Recognition of 6-carboxy-5,6,7,8-tetrahydropterin synthase by a helical minibinder

A protein surface that mixes charged groups, histidines and small nonpolar patches poses a problem of compensation: a partner must displace water from it and replace the hydrogen bonds that the water supplied. The site considered here, on bacterial 6-carboxy-5,6,7,8-tetrahydropterin synthase, spreads such a mixture across strands, loops and helices. An 80-residue minibinder approaches it mainly with two helices. All structures and binding effects described here are computed, not measured, and may be mistaken.

Target sequence: MSWILKVREKFQAAHFLKEYKGKCEKIHGHTFYVEVEIEVKELDKTGIGIDFTKIKQKLSKILPDHTLLNEVYNFNPSAENLARHFFFELKKHFPVARVTVWESEDAAATYSENN

Starting binder: NNGANETPLEEEQRRRRRRNLRRLLRAIERRLAIPGSLSKQQIRYEIVILEFFHADPKVDSFVKAYIRKVLRQLRIALAQ

Modelled complex:
Amino acid sequence: MSWILKVREKFQAAHFLKEYKGKCEKIHGHTFYVEVEIEVKELDKTGIGIDFTKIKQKLSKILPDHTLLNEVYNFNPSAENLARHFFFELKKHFPVARVTVWESEDAAATYSENN
Amino acid sequence: NNGANETPLEEEQRRRRRRNLRRLLRAIERRLAIPGSLSKQQIRYEIVILEFFHADPKVDSFVKAYIRKVLRQLRIALAQ
């Protein structure tokens, strides 16, 4: 028996559109949404698993708000790679089950190490 | 709206946003100061980036003014 806690934050950043060749390597700005899902197996006496404020603080701290992602990271900053990166950063602090990164309203990538 | 009503998290987000933008702007200015350091394609990319960030209402007016200053320099460089 367990609970999944969900916290979302957003950030604005730019990245290169790497599938283009020649003159068409275009840079795009996005509002990215990031959701972390954290599995807890116990609640405290007040019925709380982990304080959402603590999760939000850590999530907000690692998000690369108002940057060019290609200059921040040494990997291609796709939604898939960002989800994996944020997963491992947050797993240092919480029992993270998965991380989802929305690049647009319609498209997201989720990373989990669920075995 | 002097920030007295901000939560500590919102204040930290605002400070980080401002720091990241100032760092980006200073890096662009340094490249512009060196003749030939930016190709026209790179200049176009920097313009797109700065226009995107300038449109964000969460960016304070002082930083937006700095963005406009650097945008003006980039546009002059592109026109050469």
């Amino acid at each position: 028996m367990s609970w999944i806690l969900k916290v979302r934050e957003k950030f604005q950043a730019a990245h290169f559109l790497k599938e283009y060749k020649g003159k068409c390597e275009k840079i795009h700005g996005h509002t990215f949404y990031v959701e972390v899902e954290i599995e807890v197996k116990e609640l405290d006496k007040t019925g709380i698993g982990i304080d959402f404020t603590k999760i939000k603080q850590k999530l907000s701290k690692i998000l690369p708000d108002h940057t060019l992602l290609n200059e921040v990271y040494n990997f291609n900053p796709s939604a898939e790679n960002l989800a994996r990166h944020f997963f491992f950063e947050l797993k240092k602090h919480f029992p993270v089950a998965r991380v989802t990164v929305w690049e647009s309203e319609d498209a997201a990538a989720t990373y989990s190490e669920n075995n | 709206n002097n920030g007295a009503n901000e939560t500590p998290l919102e204040e930290e987000q605002r400070r980080r946003r401002r720091r990241n933008l100032r760092r980006l702007l200073r890096a662009i200015e340094r490249r512009l100061a060196i003749p030939g350091s930016l190709s026209k394609q790179q200049i176009r990319y920097e313009i797109v980036i700065l226009e995107f960030f300038h449109a964000d209402p969460k960016v304070d007016s002082f930083v937006k003014a700095y963005i406009r200053k650097v945008l003006r320099q980039l546009r002059i460089a592109l026109a050469q």

Each mutant is made from, and compared with, the template, meaning the best design up to that point. Target residues are always identified as such, and all others belong to the binder.

The mutation R16->H, in the first helix, leaves computed binding essentially unchanged. Arginine rests against target K61, whereas histidine forms a hydrogen bond to the backbone of target L63. Elsewhere, Q13 gains a hydrogen bond to target E9, and V59 meets target H66. The two arrangements appear to be of similar worth, and the starting design remains the template.

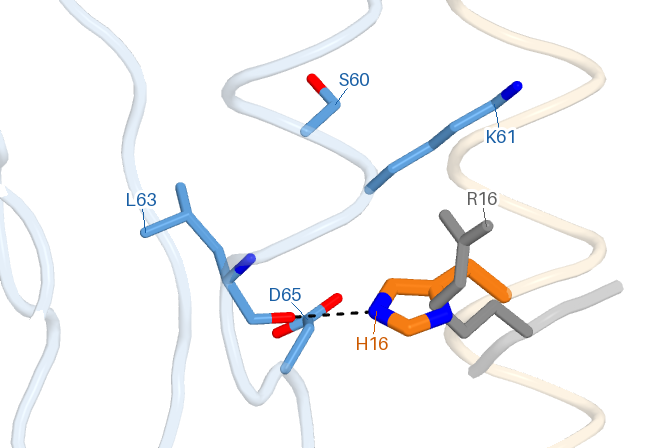
R16->H near target S60, K61, L63 and D65, with the old side chain in gray, the new one in orange and target residues in blue. These views use one predicted model apiece and draw its polar contacts as dashes; some don't hold up in repeat predictions, and the text doesn't count them.

L24->S, further along the same helix, is predicted to destabilize the complex greatly. The leucine only grazes target E71, and the serine mutant cannot be placed reliably on the target. So slight a contact does not explain the loss. A longer side chain may be needed to support the binder's own helices, which a small residue of low helix propensity would do poorly.

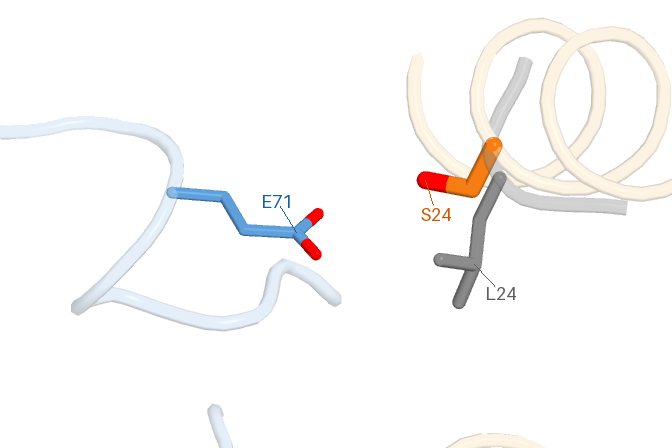
L24->S beside target E71.

With F52->H, in the second helix, computed binding goes down. Phenylalanine lies against target Q12, G29 and H30, on the strands of the site. The mutant's binding geometry is uncertain, but a smaller, more polar ring is probably a poorer cover for the flat surface around a glycine.

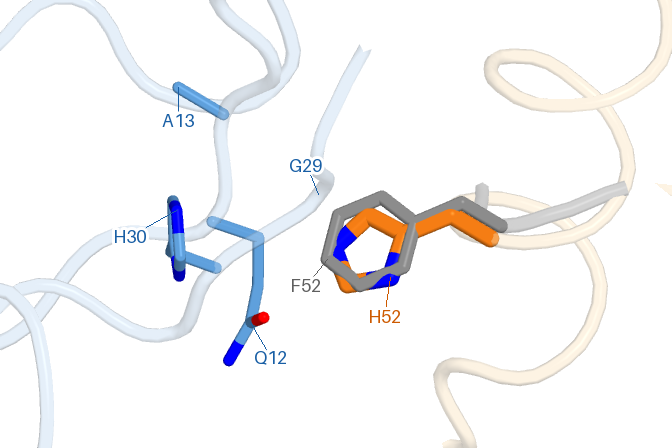
F52->H with target Q12, A13, G29 and H30.

L24->R is favored by the calculation. Where leucine hardly reached target E71, arginine forms a salt bridge with it. R31 gives up its own bridge to that glutamate, and Q13 gains a hydrogen bond to target E9. Position 24 may be the better place from which to pair with the acid, and arginine retains the aliphatic length and helix propensity that serine lacks. This mutant becomes the template.

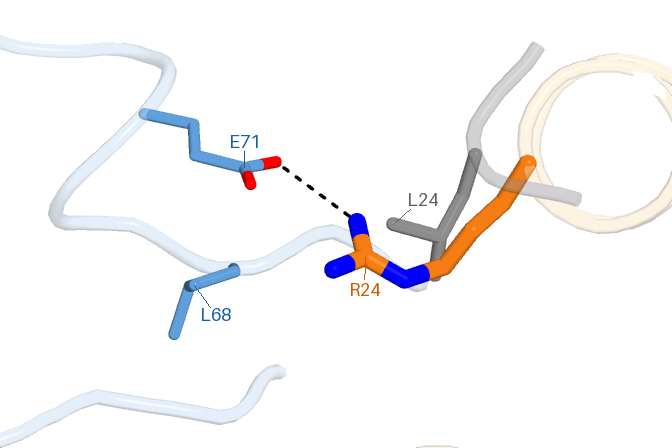
L24->R with target L68 and E71.

The combination N20->A + F52->Y + D56->G is strongly disfavored by the calculation. In the template, N20 hydrogen-bonds to the backbone of target D65 and touches target T67, while D56, in the loop after the second helix, hydrogen-bonds to target Q12 and H66. The mutant removes these polar side chains and adds a hydroxyl to the ring at 52. No dependable model of the complex results, and the blame cannot be divided.

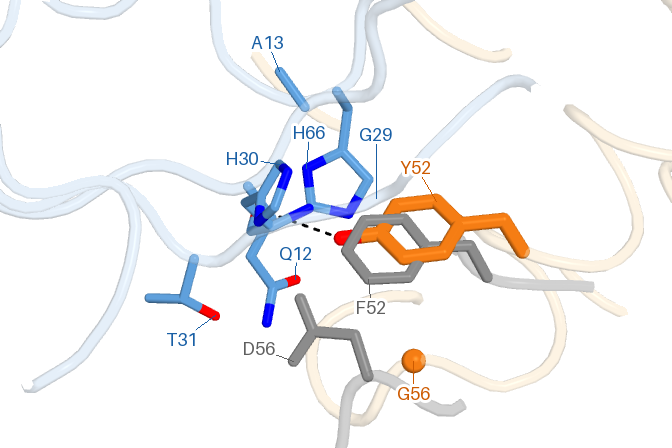
F52->Y + D56->G among target Q12, A13, G29, H30, T31 and H66.

Y45->D, in the second helix, sends computed binding sharply up. Aspartate lies against target I27 just as tyrosine did, and the only contact gained is between I49 and target A14. This hardly accounts for so large an effect. One possibility is that removing a bulky ring lets the helix settle more comfortably against the target. The template now carries both R24 and D45.

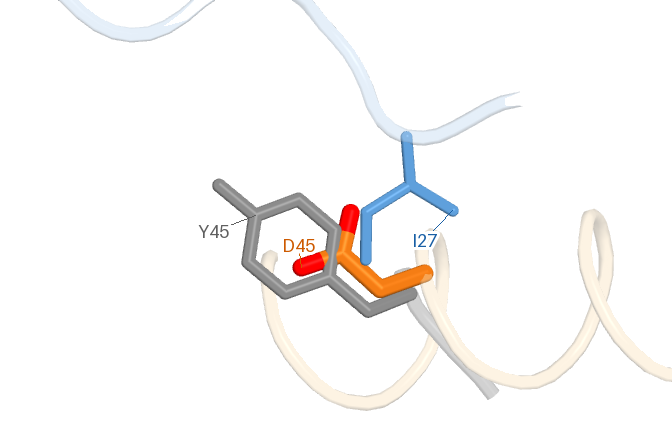
Y45->D next to target I27.

The charge reversal R17->E is predicted to destabilize the complex severely. From the first helix, arginine forms a salt bridge with target D65 and leans on target H66. Glutamate keeps the histidine contact but loses the bridge, and the hydrogen bond from Q13 to target E9 also disappears. The likely cause is electrostatic, since an acid now stands where the target's aspartate had a positive partner.

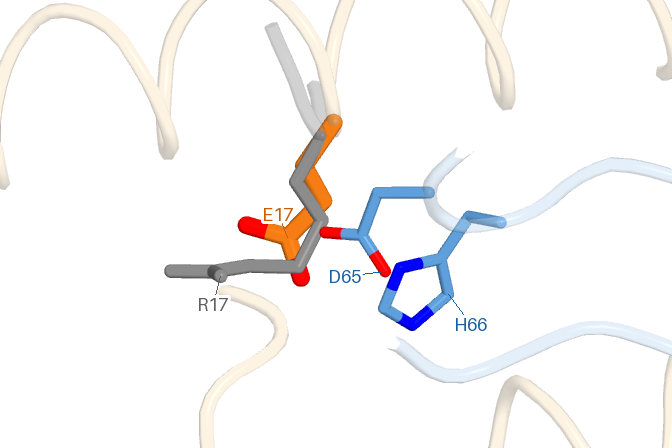
R17->E with target D65 and H66.

Computed binding falls steeply with the reversion R24->L. The salt bridge to target E71 gives way to a glancing contact, and new packing between R16 and target K61 does not compensate. The value of arginine at this position thus appears to persist when D45 is present.

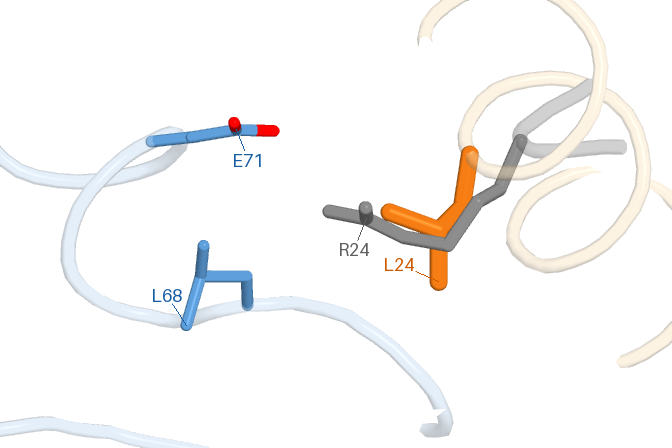
R24->L near target L68 and E71.

The calculation also strongly disfavors L9->D + R23->K + R24->L. Early in the first helix, L9 lies against target K56 and Q57; aspartate leaves the lysine but hydrogen-bonds to the glutamine. Position 23 has no persistent target contact with either side chain. Q13 gains packing with target S60 and R16 engages target K61, but the bridge to target E71 is gone. Because R24->L is very costly alone, the result says little about the other two mutations.

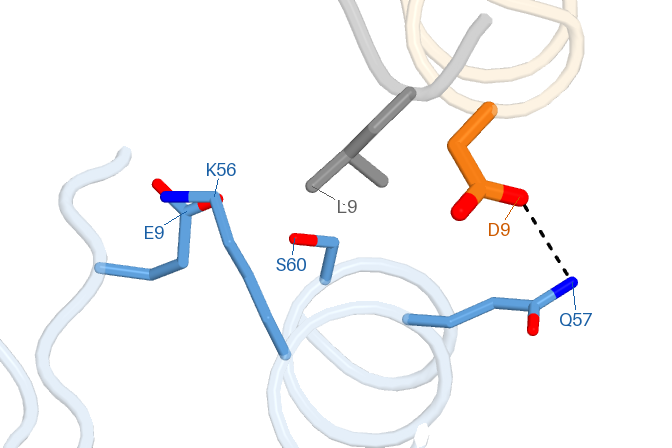
L9->D with target E9, K56, Q57 and S60.

F52->A + F53->L + D56->L is predicted to destabilize the complex by a wide margin. In the template, the adjacent phenylalanines span the target's strands and the loop bearing target H66 and T67, with D56 supplying hydrogen bonds alongside. Losing both rings and the carboxylate plausibly dismantles this patch, although the mutant's position is too uncertain for its contacts to be read.

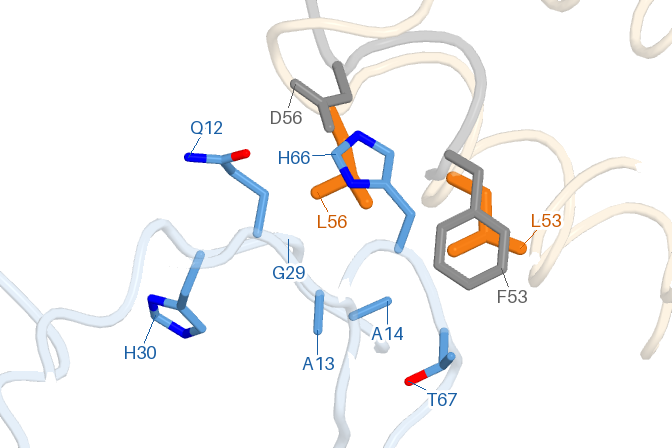
D56->L + F53->L, with the old binder superimposed on the new pose, near target Q12, A13, A14, G29, H30, H66 and T67.

On making L21->F, computed binding drops far below that of the template. Either side chain reaches target H66 from the first helix, but with phenylalanine N20 loses its packing against target T67, and I49 parts from target A14. Losses on both helices suggest that the larger ring acts as a wedge, holding its neighbors away from the surface.

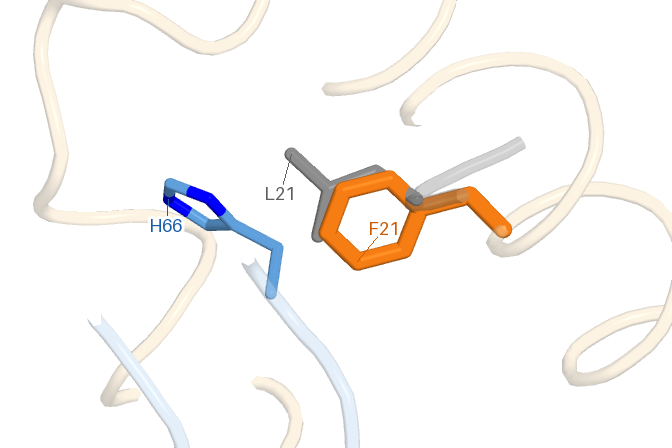
L21->F beside target H66.

I49->Y is heavily disfavored by the calculation. Isoleucine projects from the second helix into a nonpolar patch formed by target A14, I27 and L68. With tyrosine, no well-defined binding mode emerges. The long, rigid ring and its hydroxyl are probably ill suited to a space that accommodates a compact hydrocarbon.

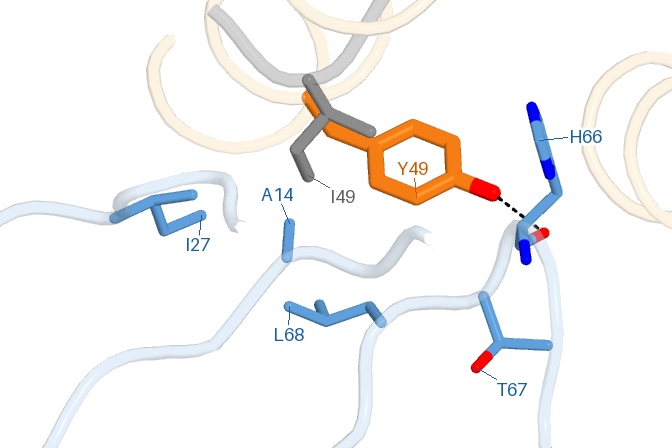
I49->Y among target A14, I27, H66, T67 and L68.

Truncation at the same position, I49->A, is likewise predicted to destabilize the complex greatly. Alanine only brushes target A14 and I27 and no longer reaches target L68. R24 picks up a contact with that leucine, while D56 loses its hydrogen bond to target Q12. Taken with the tyrosine mutant, this implies that the patch needs to be filled without being crowded.

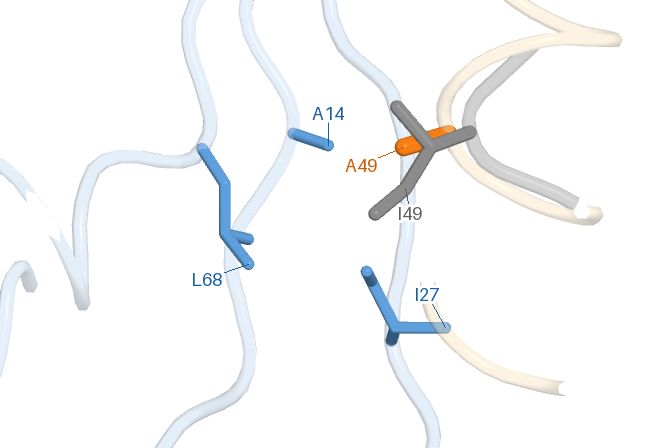
I49->A with target A14, I27 and L68.

For L9->R + L21->M + F53->I, computed binding goes down a long way. The mutations put a positive charge where leucine met target K56 and Q57, and reshape the side chains at 21 and 53 that flank target H66. Charge repulsion and the loss of aromatic packing are both plausible causes, but the complex is not modelled with confidence and neither effect is isolated.

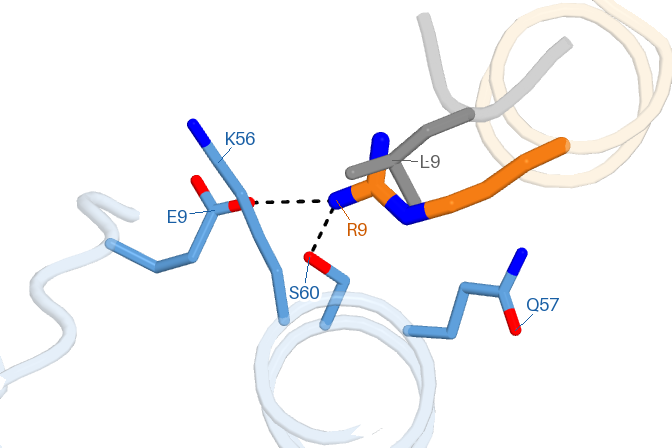
L9->R near target E9, K56, Q57 and S60.

A large destabilization is predicted for R24->Y + F52->Q + F53->L. This mutant gives up the charge that pairs with target E71, together with the rings that cover target G29, H30, H66 and T67. Its placement on the target is unreliable, so any apparent new contacts carry little weight. The result agrees with the single mutations at 24 and 52 without establishing a separate cost at 53.

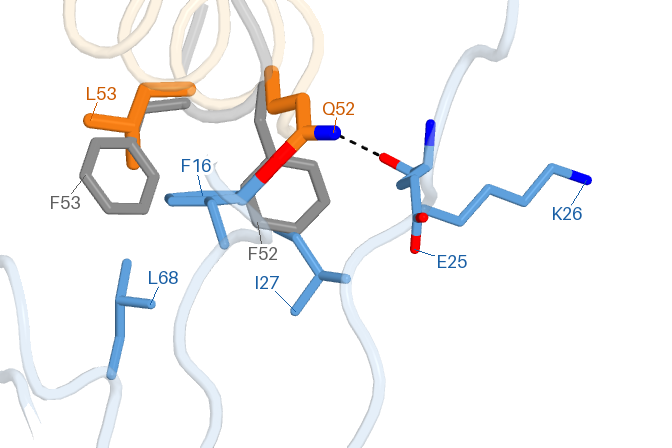
F52->Q + F53->L, with the old binder superimposed on the new pose, near target F16, E25, K26, I27 and L68.

F52->N is strongly disfavored by the calculation. Asparagine still touches target G29 and makes a hydrogen bond to target Q12, but it abandons target H30. D56 meanwhile loses its hold on target Q12 and packs against target H66, and F53 gains contact with target A14. The new hydrogen bond seems merely to replace a neighbor's, leaving the lost aromatic surface uncompensated.

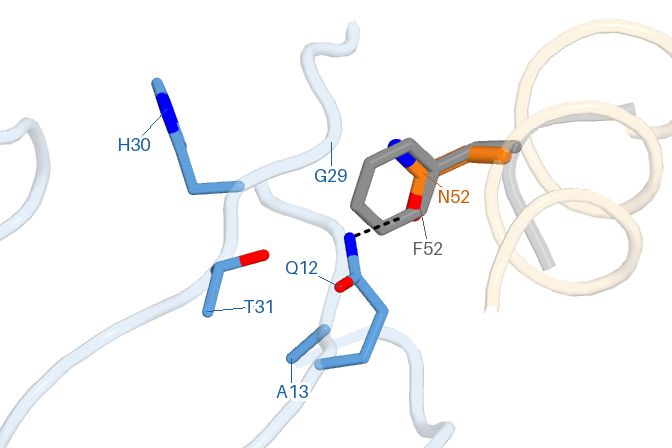
F52->N with target Q12, A13, G29, H30 and T31.

G3->Y + R15->L + L21->I is predicted to stabilize the complex. Position 3, in the N-terminal loop, and position 15, in the first helix, make no lasting target contact before or after. Isoleucine at 21 meets target H66 as leucine did. Contact with target A13 passes from F53 to F52, and I49 loses touch with target A14. These small shifts do not clearly explain the gain, and no single mutation can take the credit. All three enter the template.

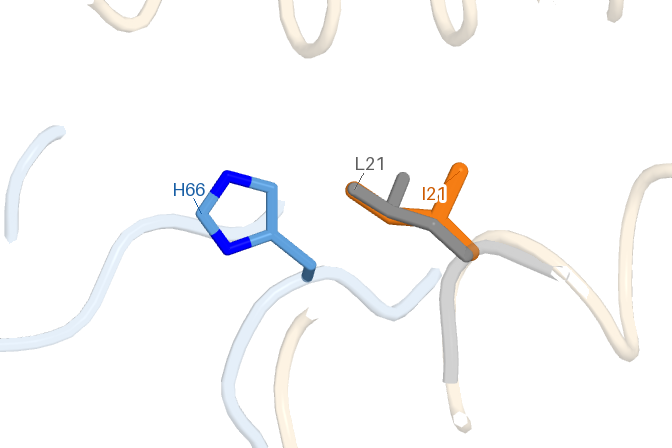
L21->I beside target H66.

In this new background, I49->A again lowers computed binding greatly. Packing against target I27 and L68 is replaced by marginal contact with target A14 and I27. Although R24 now reaches target L68 and F53 reaches target A13, these neighbors apparently cannot make up for the missing hydrocarbon.

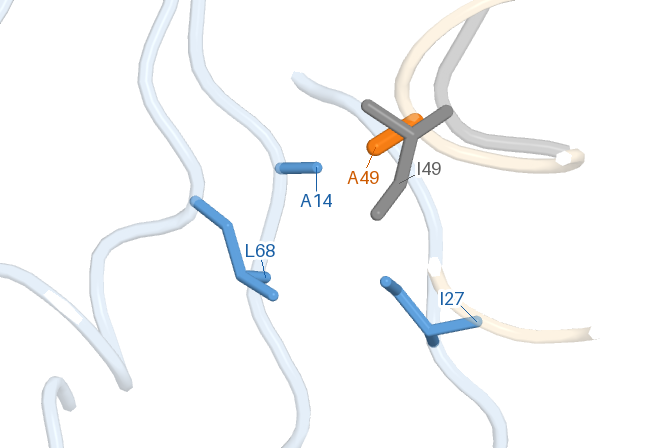
I49->A near target A14, I27 and L68.

The calculation strongly disfavors D45->F. Both side chains lie against target I27, so the contacts offer no explanation. Phenylalanine and tyrosine each fare much worse than aspartate here, which points to aromatic bulk or the absence of a negative charge, and away from the tyrosine hydroxyl. A nonpolar neighbor on the target does not necessarily call for a nonpolar partner.

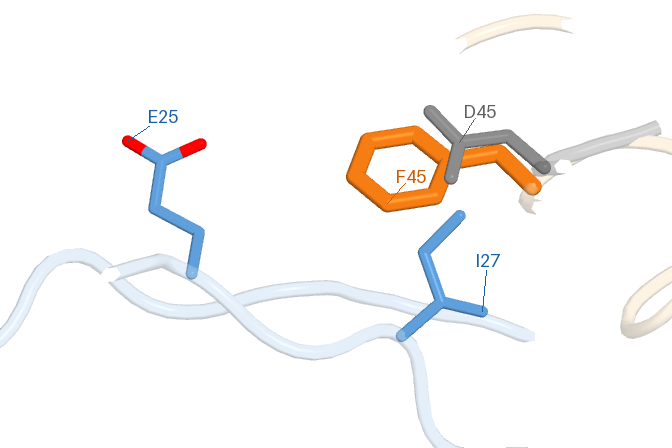
D45->F with target E25 and I27.

The best design of the series carries G3->Y + R15->L + L21->I + L24->R + Y45->D. Its computed binding is far above that of the starting binder, and its interface is modelled with confidence.

Final binder: NNYANETPLEEEQRLRRRRNIRRRLRAIERRLAIPGSLSKQQIRDEIVILEFFHADPKVDSFVKAYIRKVLRQLRIALAQ

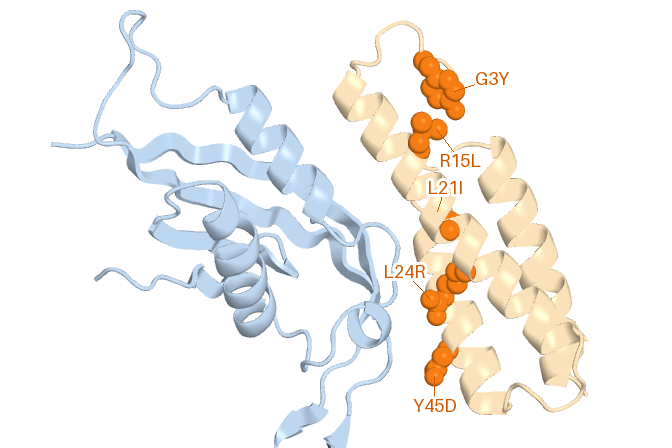
The whole final complex, with the target in pale blue, the binder in pale orange and side chains that differ from the start as orange spheres.

Against this target, the predictions favor a closely fitted nonpolar center bordered by complementary charges. On the second helix, they prefer a medium-sized aliphatic residue, I49, against target I27 and L68, and a nonpolar aromatic ring, F52, over target Q12, A13, G29 and H30. On the first helix, they favor long, positively charged side chains, with R17 paired to target D65 and R24 to target E71. Leucine or isoleucine at 21 suits target H66, and aspartate is the preferred residue of those tried at 45. The packing of L9 and F53 and the hydrogen bonds of N20 and D56 are reasonable to retain, although these positions are varied only in combinations.

The changes to avoid, according to the same predictions, are aromatic rings at 21, 45 and 49, truncation at 49, smaller polar replacements at 52, an acid at 17 and loss of the arginine at 24.